# Substitutions in a nanobody against the toxin RelE

The target was the bacterial addiction module toxin RelE: MDIRFSKTAMRALLRSNKRVLIRQKIEELAHDPGSLAANMKRLQGRPEYRVRVQDWRVIFRIEQNILWIDDIAPRGSAYEVNP

The starting nanobody (VHH), numbered sequentially along its chain, was: EVQLVESGGGVVQPGGSLRLSCAASGFTFNDDISYWYRQAAGIERELIASIEGGGSASYVDSVKGRFTISRDNSENTMYLQMNSLRAEDTGLYYCARNGPDEANPDYYGIYWGQGTLVTVSS

All structures and effects on binding were computed rather than measured, and may not hold in an experiment.

## CDR3 beside target Met10

The first design, carrying Asn98Ser in CDR3, scored below the starting nanobody. Asn98 had rested against Met10 on a target helix, and with serine there the complex could not be modelled reliably. The shorter side chain may have fallen short of the methionine.

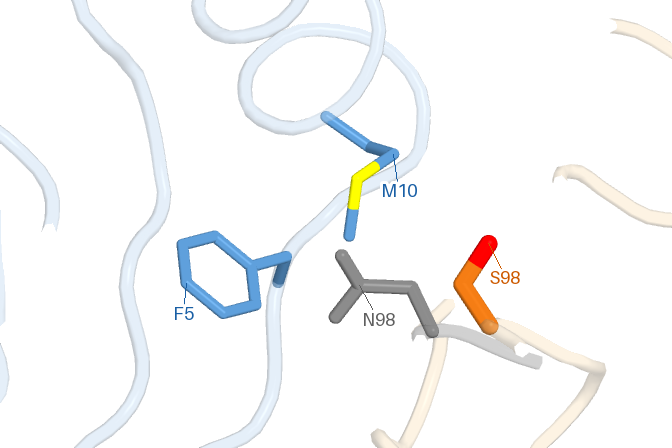
Asn98Ser near target Phe5 and Met10, with the old side chain in gray, the new one in orange and target residues in blue. These views use one predicted model apiece and draw its polar contacts as dashes; a bond that most other predictions lack is treated as absent in the text.

Predicted affinity also fell with Asn98Glu, which again gave no dependable binding mode. Glutamate is longer than asparagine and would have brought a charge next to the nonpolar target Met10. Together, the two designs suggested a preference for a neutral side chain of moderate size, and Asn98 stayed.

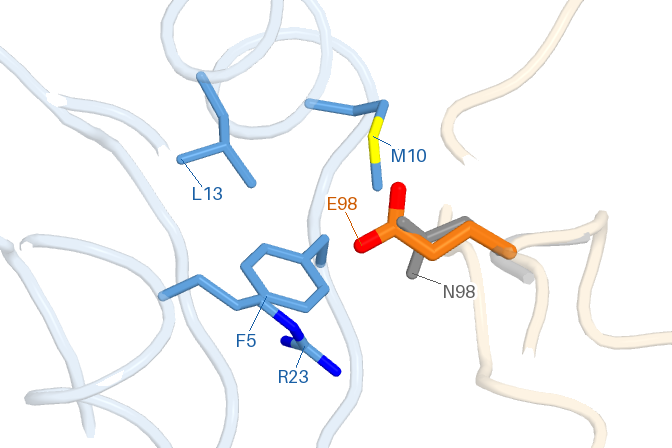
Asn98Glu with target Phe5, Met10, Leu13 and Arg23.

## CDR2 beside target Arg19 and Val20

Ser58Trp, in CDR2, lowered predicted affinity relative to the start. Ser58 had only grazed target Arg19 and Val20, and the tryptophan design could not be placed with confidence. Its large, rigid ring may have been hard to accommodate there.

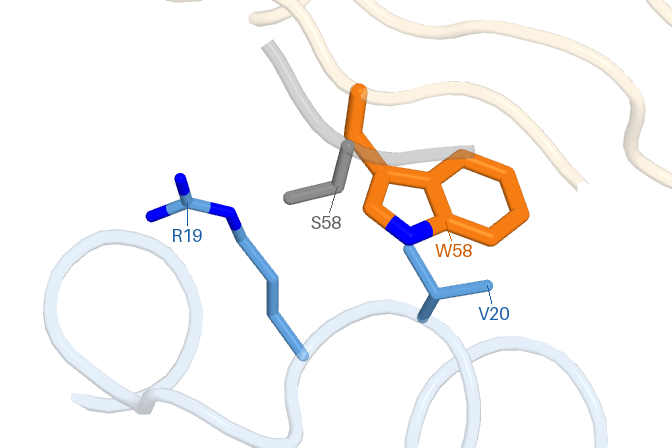
Ser58Trp beside target Arg19 and Val20.

With Ser58Gln, predicted affinity rose. Glutamine hydrogen-bonded to the target backbone at Ser16, Arg19 and Val20, where a loop runs into a helix, and lay against Asn17, Arg19 and Val20. Binder Ile33 and Glu52 also gained contact with target Arg19. The flexible amide apparently reached backbone groups that serine could not. This became the best design so far, and Gln58 was carried forward.

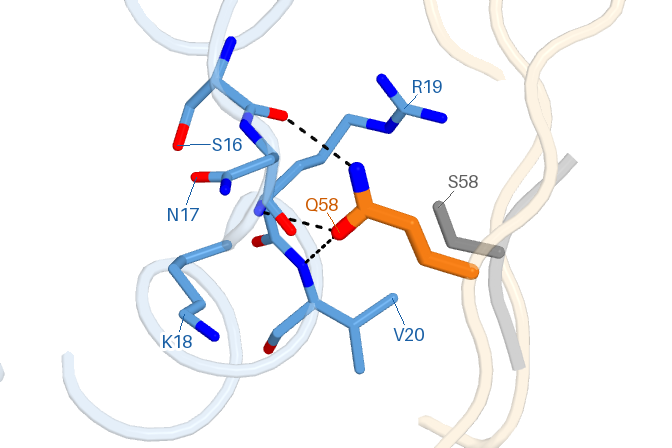
Ser58Gln with the target segment from Ser16 to Val20.

## CDR3 on the target strands

The Tyr107Leu design scored far below the best design so far. In CDR3, Tyr107 had covered target Arg4, Phe5, Ser6 and Trp68 while hydrogen-bonding to Arg61 and Asp70. Leucine is hydrophobic but has neither the flat ring nor the hydroxyl, which probably explains why no convincing complex emerged.

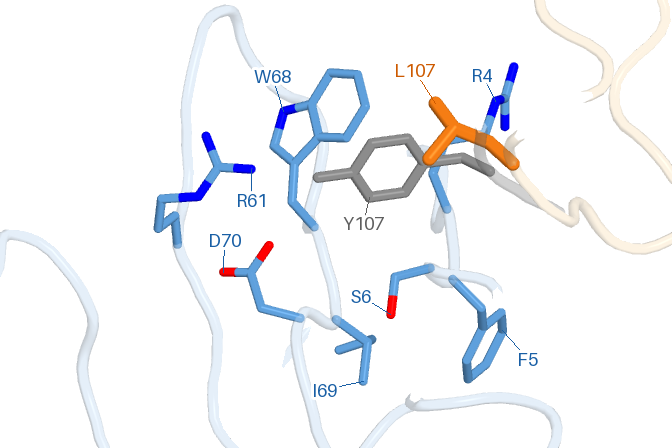
Tyr107Leu among target Arg4, Phe5, Ser6, Arg61, Trp68 and Asp70.

## CDR2 along the Arg19 helix

Ser50Tyr, in CDR2, caused a large fall in predicted affinity. Serine had hydrogen-bonded to target Arg19, whereas tyrosine leaned on target Val20. Binder Leu47 lost its contact with that valine, and binder Ile33 parted from target Leu13 and Arg19. A new salt bridge from binder Glu52 to target Arg19 and a backbone hydrogen bond from binder Asp106 to target Lys7 did not compensate. The ring seemed to make room for itself at its neighbours' expense.

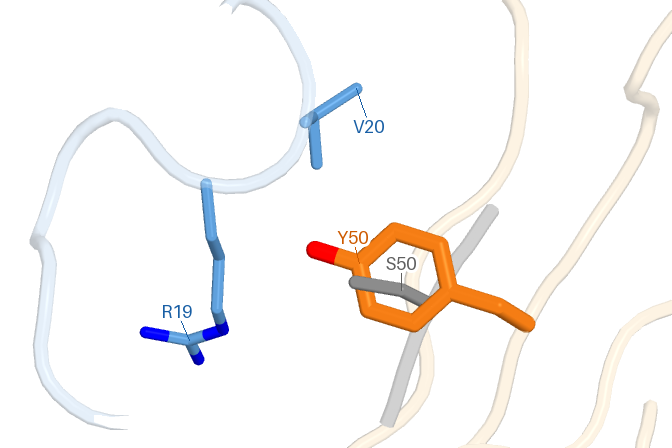
Ser50Tyr next to target Arg19 and Val20.

The design with Gln58Tyr scored below the best design so far. Tyrosine gave up the hydrogen bonds to the target backbone and settled against target Gln24 instead. Binder Glu52 gained a salt bridge to target Arg19, but binder Ile33 and Ser50 lost touch with that arginine, as did binder Tyr35 with target Arg23. As with tryptophan, aromatic bulk appeared to be a poor alternative to an amide at position 58.

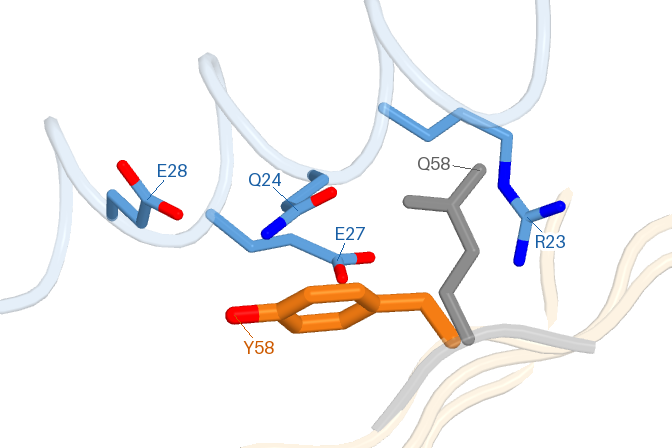
Gln58Tyr with target Arg23, Gln24, Glu27 and Glu28, the old binder superimposed on the new pose.

## CDR3 beside target Trp68

Predicted affinity fell with Asn104Gln, which lengthened a CDR3 side chain by one methylene group. Both amides lay against Trp68 on a target strand, so the contacts did not explain the difference.

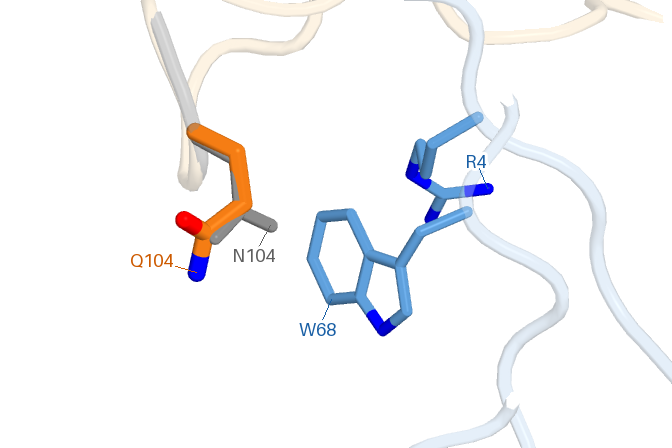
Asn104Gln near target Arg4 and Trp68.

## The CDR2 serines at target Arg19

Ser50Arg scored far below the best design so far. It removed the serine that had hydrogen-bonded to target Arg19 and left the nanobody's placement uncertain. Repulsion between the two arginines may have contributed, but neutral tyrosine had also fared badly, making limited space the likelier common cause.

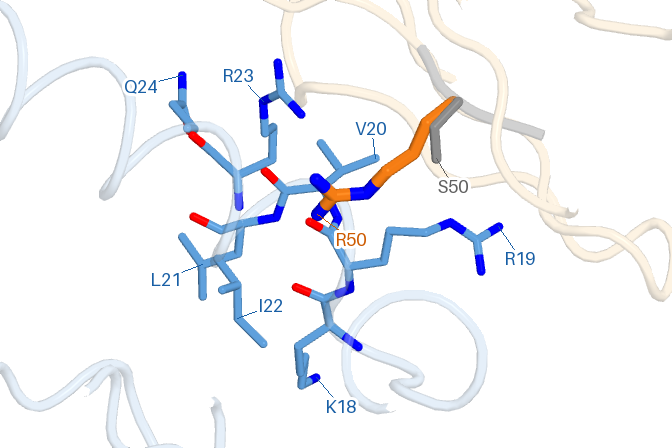
Ser50Arg overlaid on the earlier design's pose, with target residues Lys18 to Gln24.

Ser56Gln left predicted affinity essentially unchanged. Both residues hydrogen-bonded to target Arg19 through their own backbone, an interaction that need not depend on the side chain. Ser56 was retained.

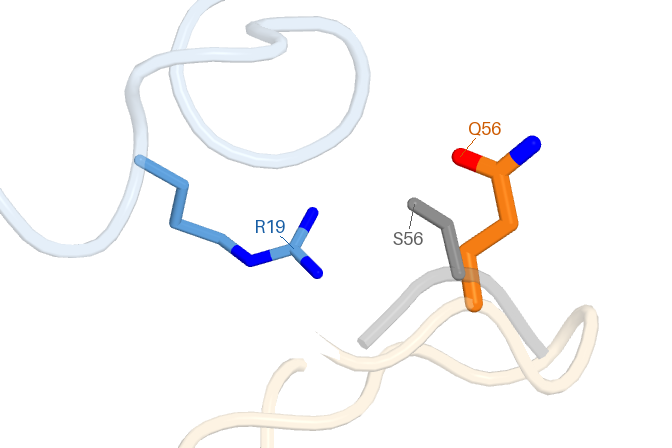
Ser56Gln beside target Arg19.

## The CDR3 tyrosines

With Tyr108Asp, predicted affinity fell steeply. Tyr108 had made a backbone-to-backbone hydrogen bond with target Phe5 and nestled against target Lys7 and Met10. The aspartate design yielded no trustworthy complex. Although a carboxylate can pair with lysine, it probably could not replace a broad ring against methionine and the lysine's hydrocarbon stem.

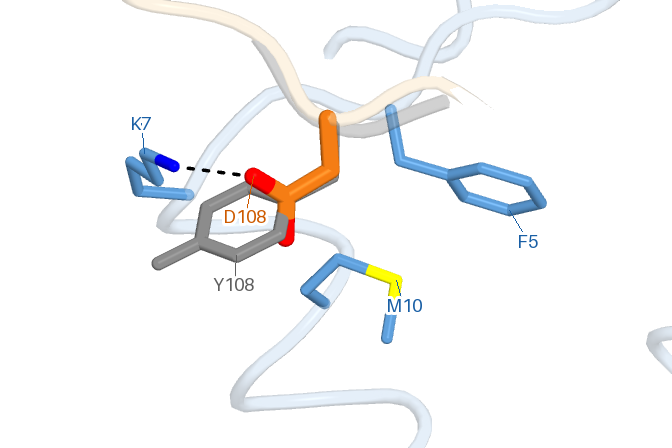
Tyr108Asp with target Phe5, Lys7 and Met10.

Tyr108Gly likewise scored far below the best design so far, with no well-defined binding mode. Glycine could in principle keep the backbone bond to target Phe5, but it offers no side chain and makes a loop more flexible. Both results pointed to the ring as a packing surface and perhaps as a support for the backbone pairing.

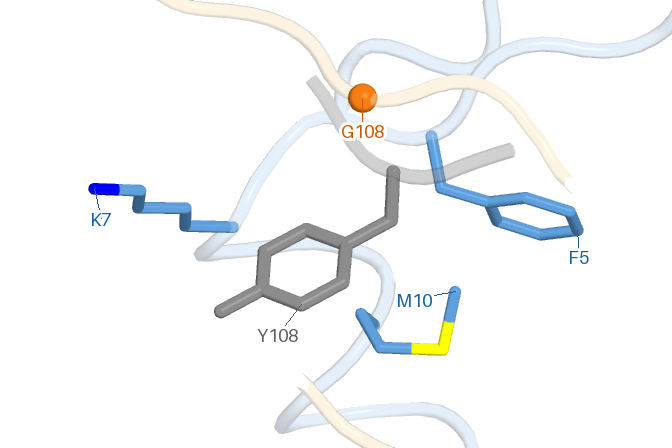
Tyr108Gly with target Phe5, Lys7 and Met10.

At the adjacent position, Tyr107Arg sharply lowered predicted affinity, and the complex could not be modelled with any certainty. Arginine can donate hydrogen bonds, but its charge would have sat near target Arg4 and Arg61. Taken with the leucine design, this suggested that the site needed tyrosine's combination of ring and hydroxyl.

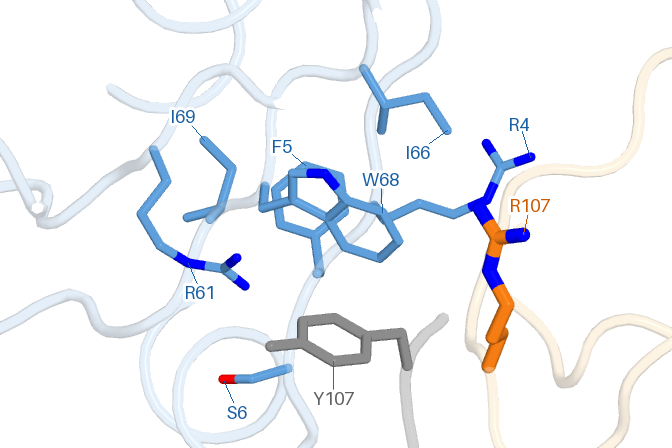
Tyr107Arg overlaid on the earlier design's pose, near target Arg4, Phe5, Ser6, Arg61 and Trp68.

## CDR2 and CDR1 near target Leu14

Glu52Thr, in CDR2, scored above the best design so far. Glutamate had lain against target Arg19, and threonine kept that contact while adding target Leu14. Elsewhere, binder Ile110 gained contact with target Ile3. An acid might seem the natural partner for arginine, but Glu52 had formed no salt bridge in the parent design, and threonine's methyl group probably suited the nearby leucine better. Thr52 was carried forward with Gln58.

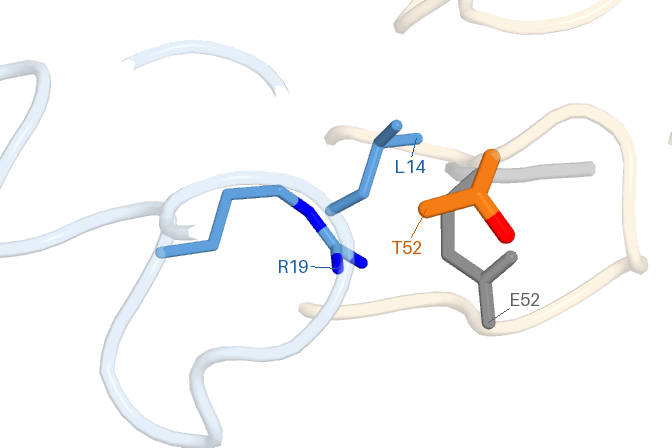
Glu52Thr with target Leu14 and Arg19.

Asp32Val, in CDR1, scored about level with this design. Aspartate had only brushed target Leu14, and valine made similarly faint contact with target Met10 and Leu14. The position seemed too peripheral for a hydrophobic side chain to help, and Asp32 stayed.

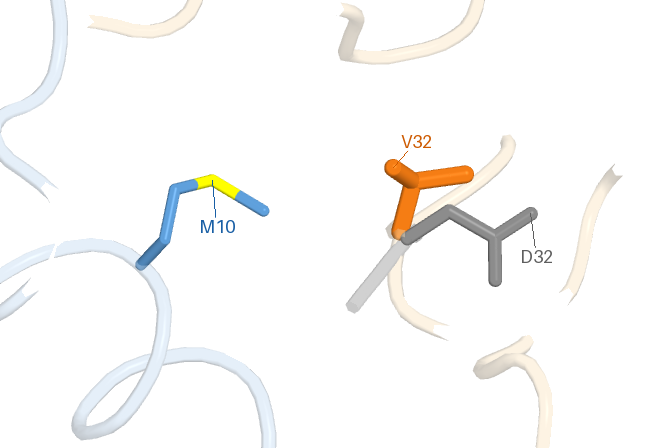
Asp32Val near target Met10.

## CDR3 beside target Lys7

Asp106Tyr reduced predicted affinity. Aspartate had skimmed target Phe5, Ser6 and Lys7, while tyrosine kept only a light touch on Lys7. Binder Asn104 also lost target Trp68, and binder Ile110 lost target Ile3. Asp106 may therefore have helped to shape CDR3 despite making little direct contact.

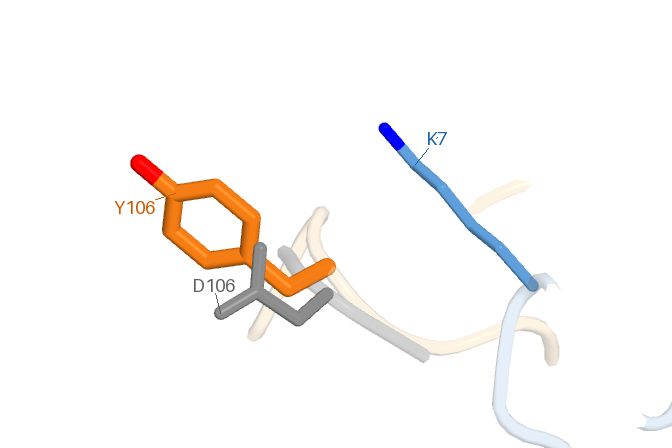
Asp106Tyr beside target Lys7.

## CDR1 and CDR3 around target Arg23

Predicted affinity held steady with Tyr35Gln in CDR1. The tyrosine had rested on target Arg23, and glutamine hydrogen-bonded to it instead. Binder Asn98 gained a hydrogen bond to the same arginine while binder Tyr37 lost one. These exchanges apparently cancelled, and Tyr35 was kept.

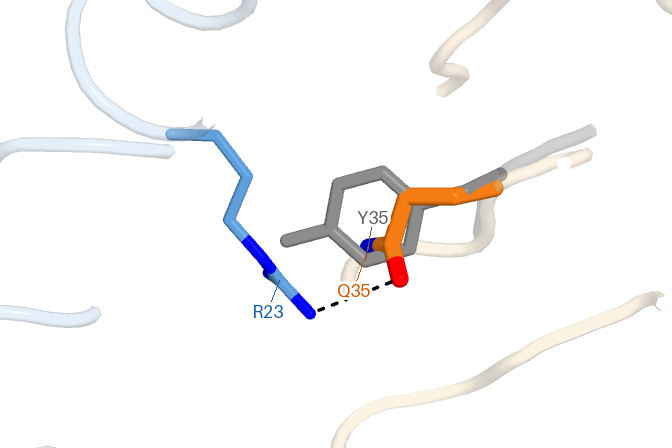
Tyr35Gln beside target Arg23.

Ile110Thr, in CDR3, raised predicted affinity. Isoleucine had touched target Ile3, Phe5 and Arg23. Threonine gave up the two hydrophobic partners but stayed against Arg23 and hydrogen-bonded to it, and binder Tyr35 gained a hydrogen bond to that arginine too. Polar partners for the charged group seemed to be worth more than the lost packing. Thr110 joined Thr52 and Gln58 in the best design so far.

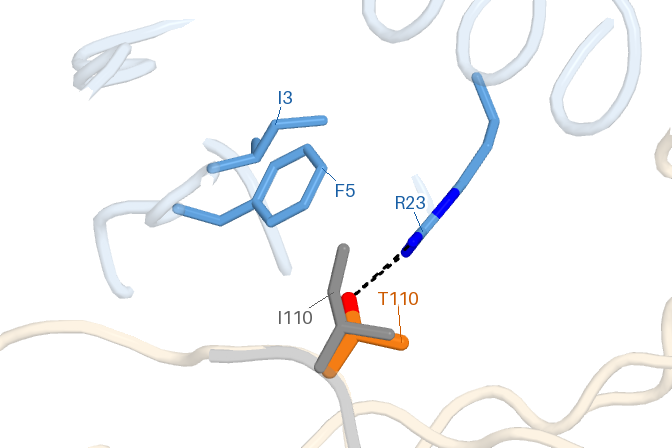
Ile110Thr with target Ile3, Phe5 and Arg23.

## CDR2 facing target Arg19

On this background, Ser50Tyr scored far below the best design so far. This time tyrosine preserved the hydrogen bond to target Arg19 and pressed against both Arg19 and Val20. However, binder Ile33 and Thr52 lost their contacts with that arginine, and binder Ser56 lost its backbone hydrogen bond to it. A bulky residue again seemed to disrupt more than it added, so Ser50 remained.

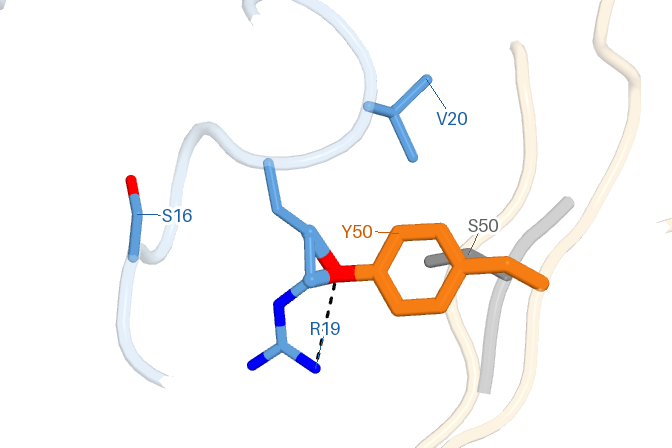
Ser50Tyr with target Ser16, Arg19 and Val20.

## The whole interface

The best design overall carried Glu52Thr/Ser58Gln/Ile110Thr and scored far above the starting nanobody.

Its sequence was: EVQLVESGGGVVQPGGSLRLSCAASGFTFNDDISYWYRQAAGIERELIASITGGGSAQYVDSVKGRFTISRDNSENTMYLQMNSLRAEDTGLYYCARNGPDEANPDYYGTYWGQGTLVTVSS

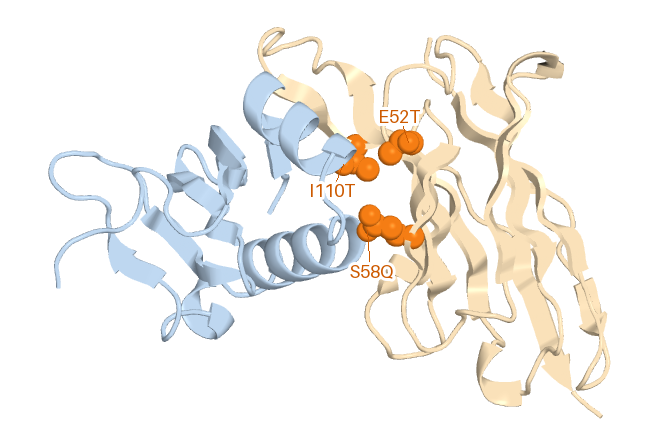
The final complex, with RelE in pale blue, the nanobody in pale orange and the side chains that differ from the start as orange spheres.

Against RelE, the predictions favored tyrosine at binder positions 107 and 108, the first spanning the target strands and bonding to Arg61 and Asp70, the second lying against target Lys7 and Met10. Nearby, binder Asn98, Asn104 and Asp106 outscored the alternatives tried. Binder Ile33 covered target Met10, Leu13 and Leu14, binder Asp101 paired with target Arg4, and framework Tyr37, Glu44 and Leu47 met the target helix between Val20 and His31, although none of these was varied.

Around target Arg19 and Arg23, the predictions favored neutral polar side chains of suitable length: a small serine at binder position 50, threonine at 52 and 110, and glutamine at 58 to reach the target backbone. Binder positions 32, 35 and 56 each tolerated the one substitution tried. The changes to avoid, on these predictions, were bulk at position 50, aromatic rings at 58 or 106, and the loss of Tyr107 or Tyr108.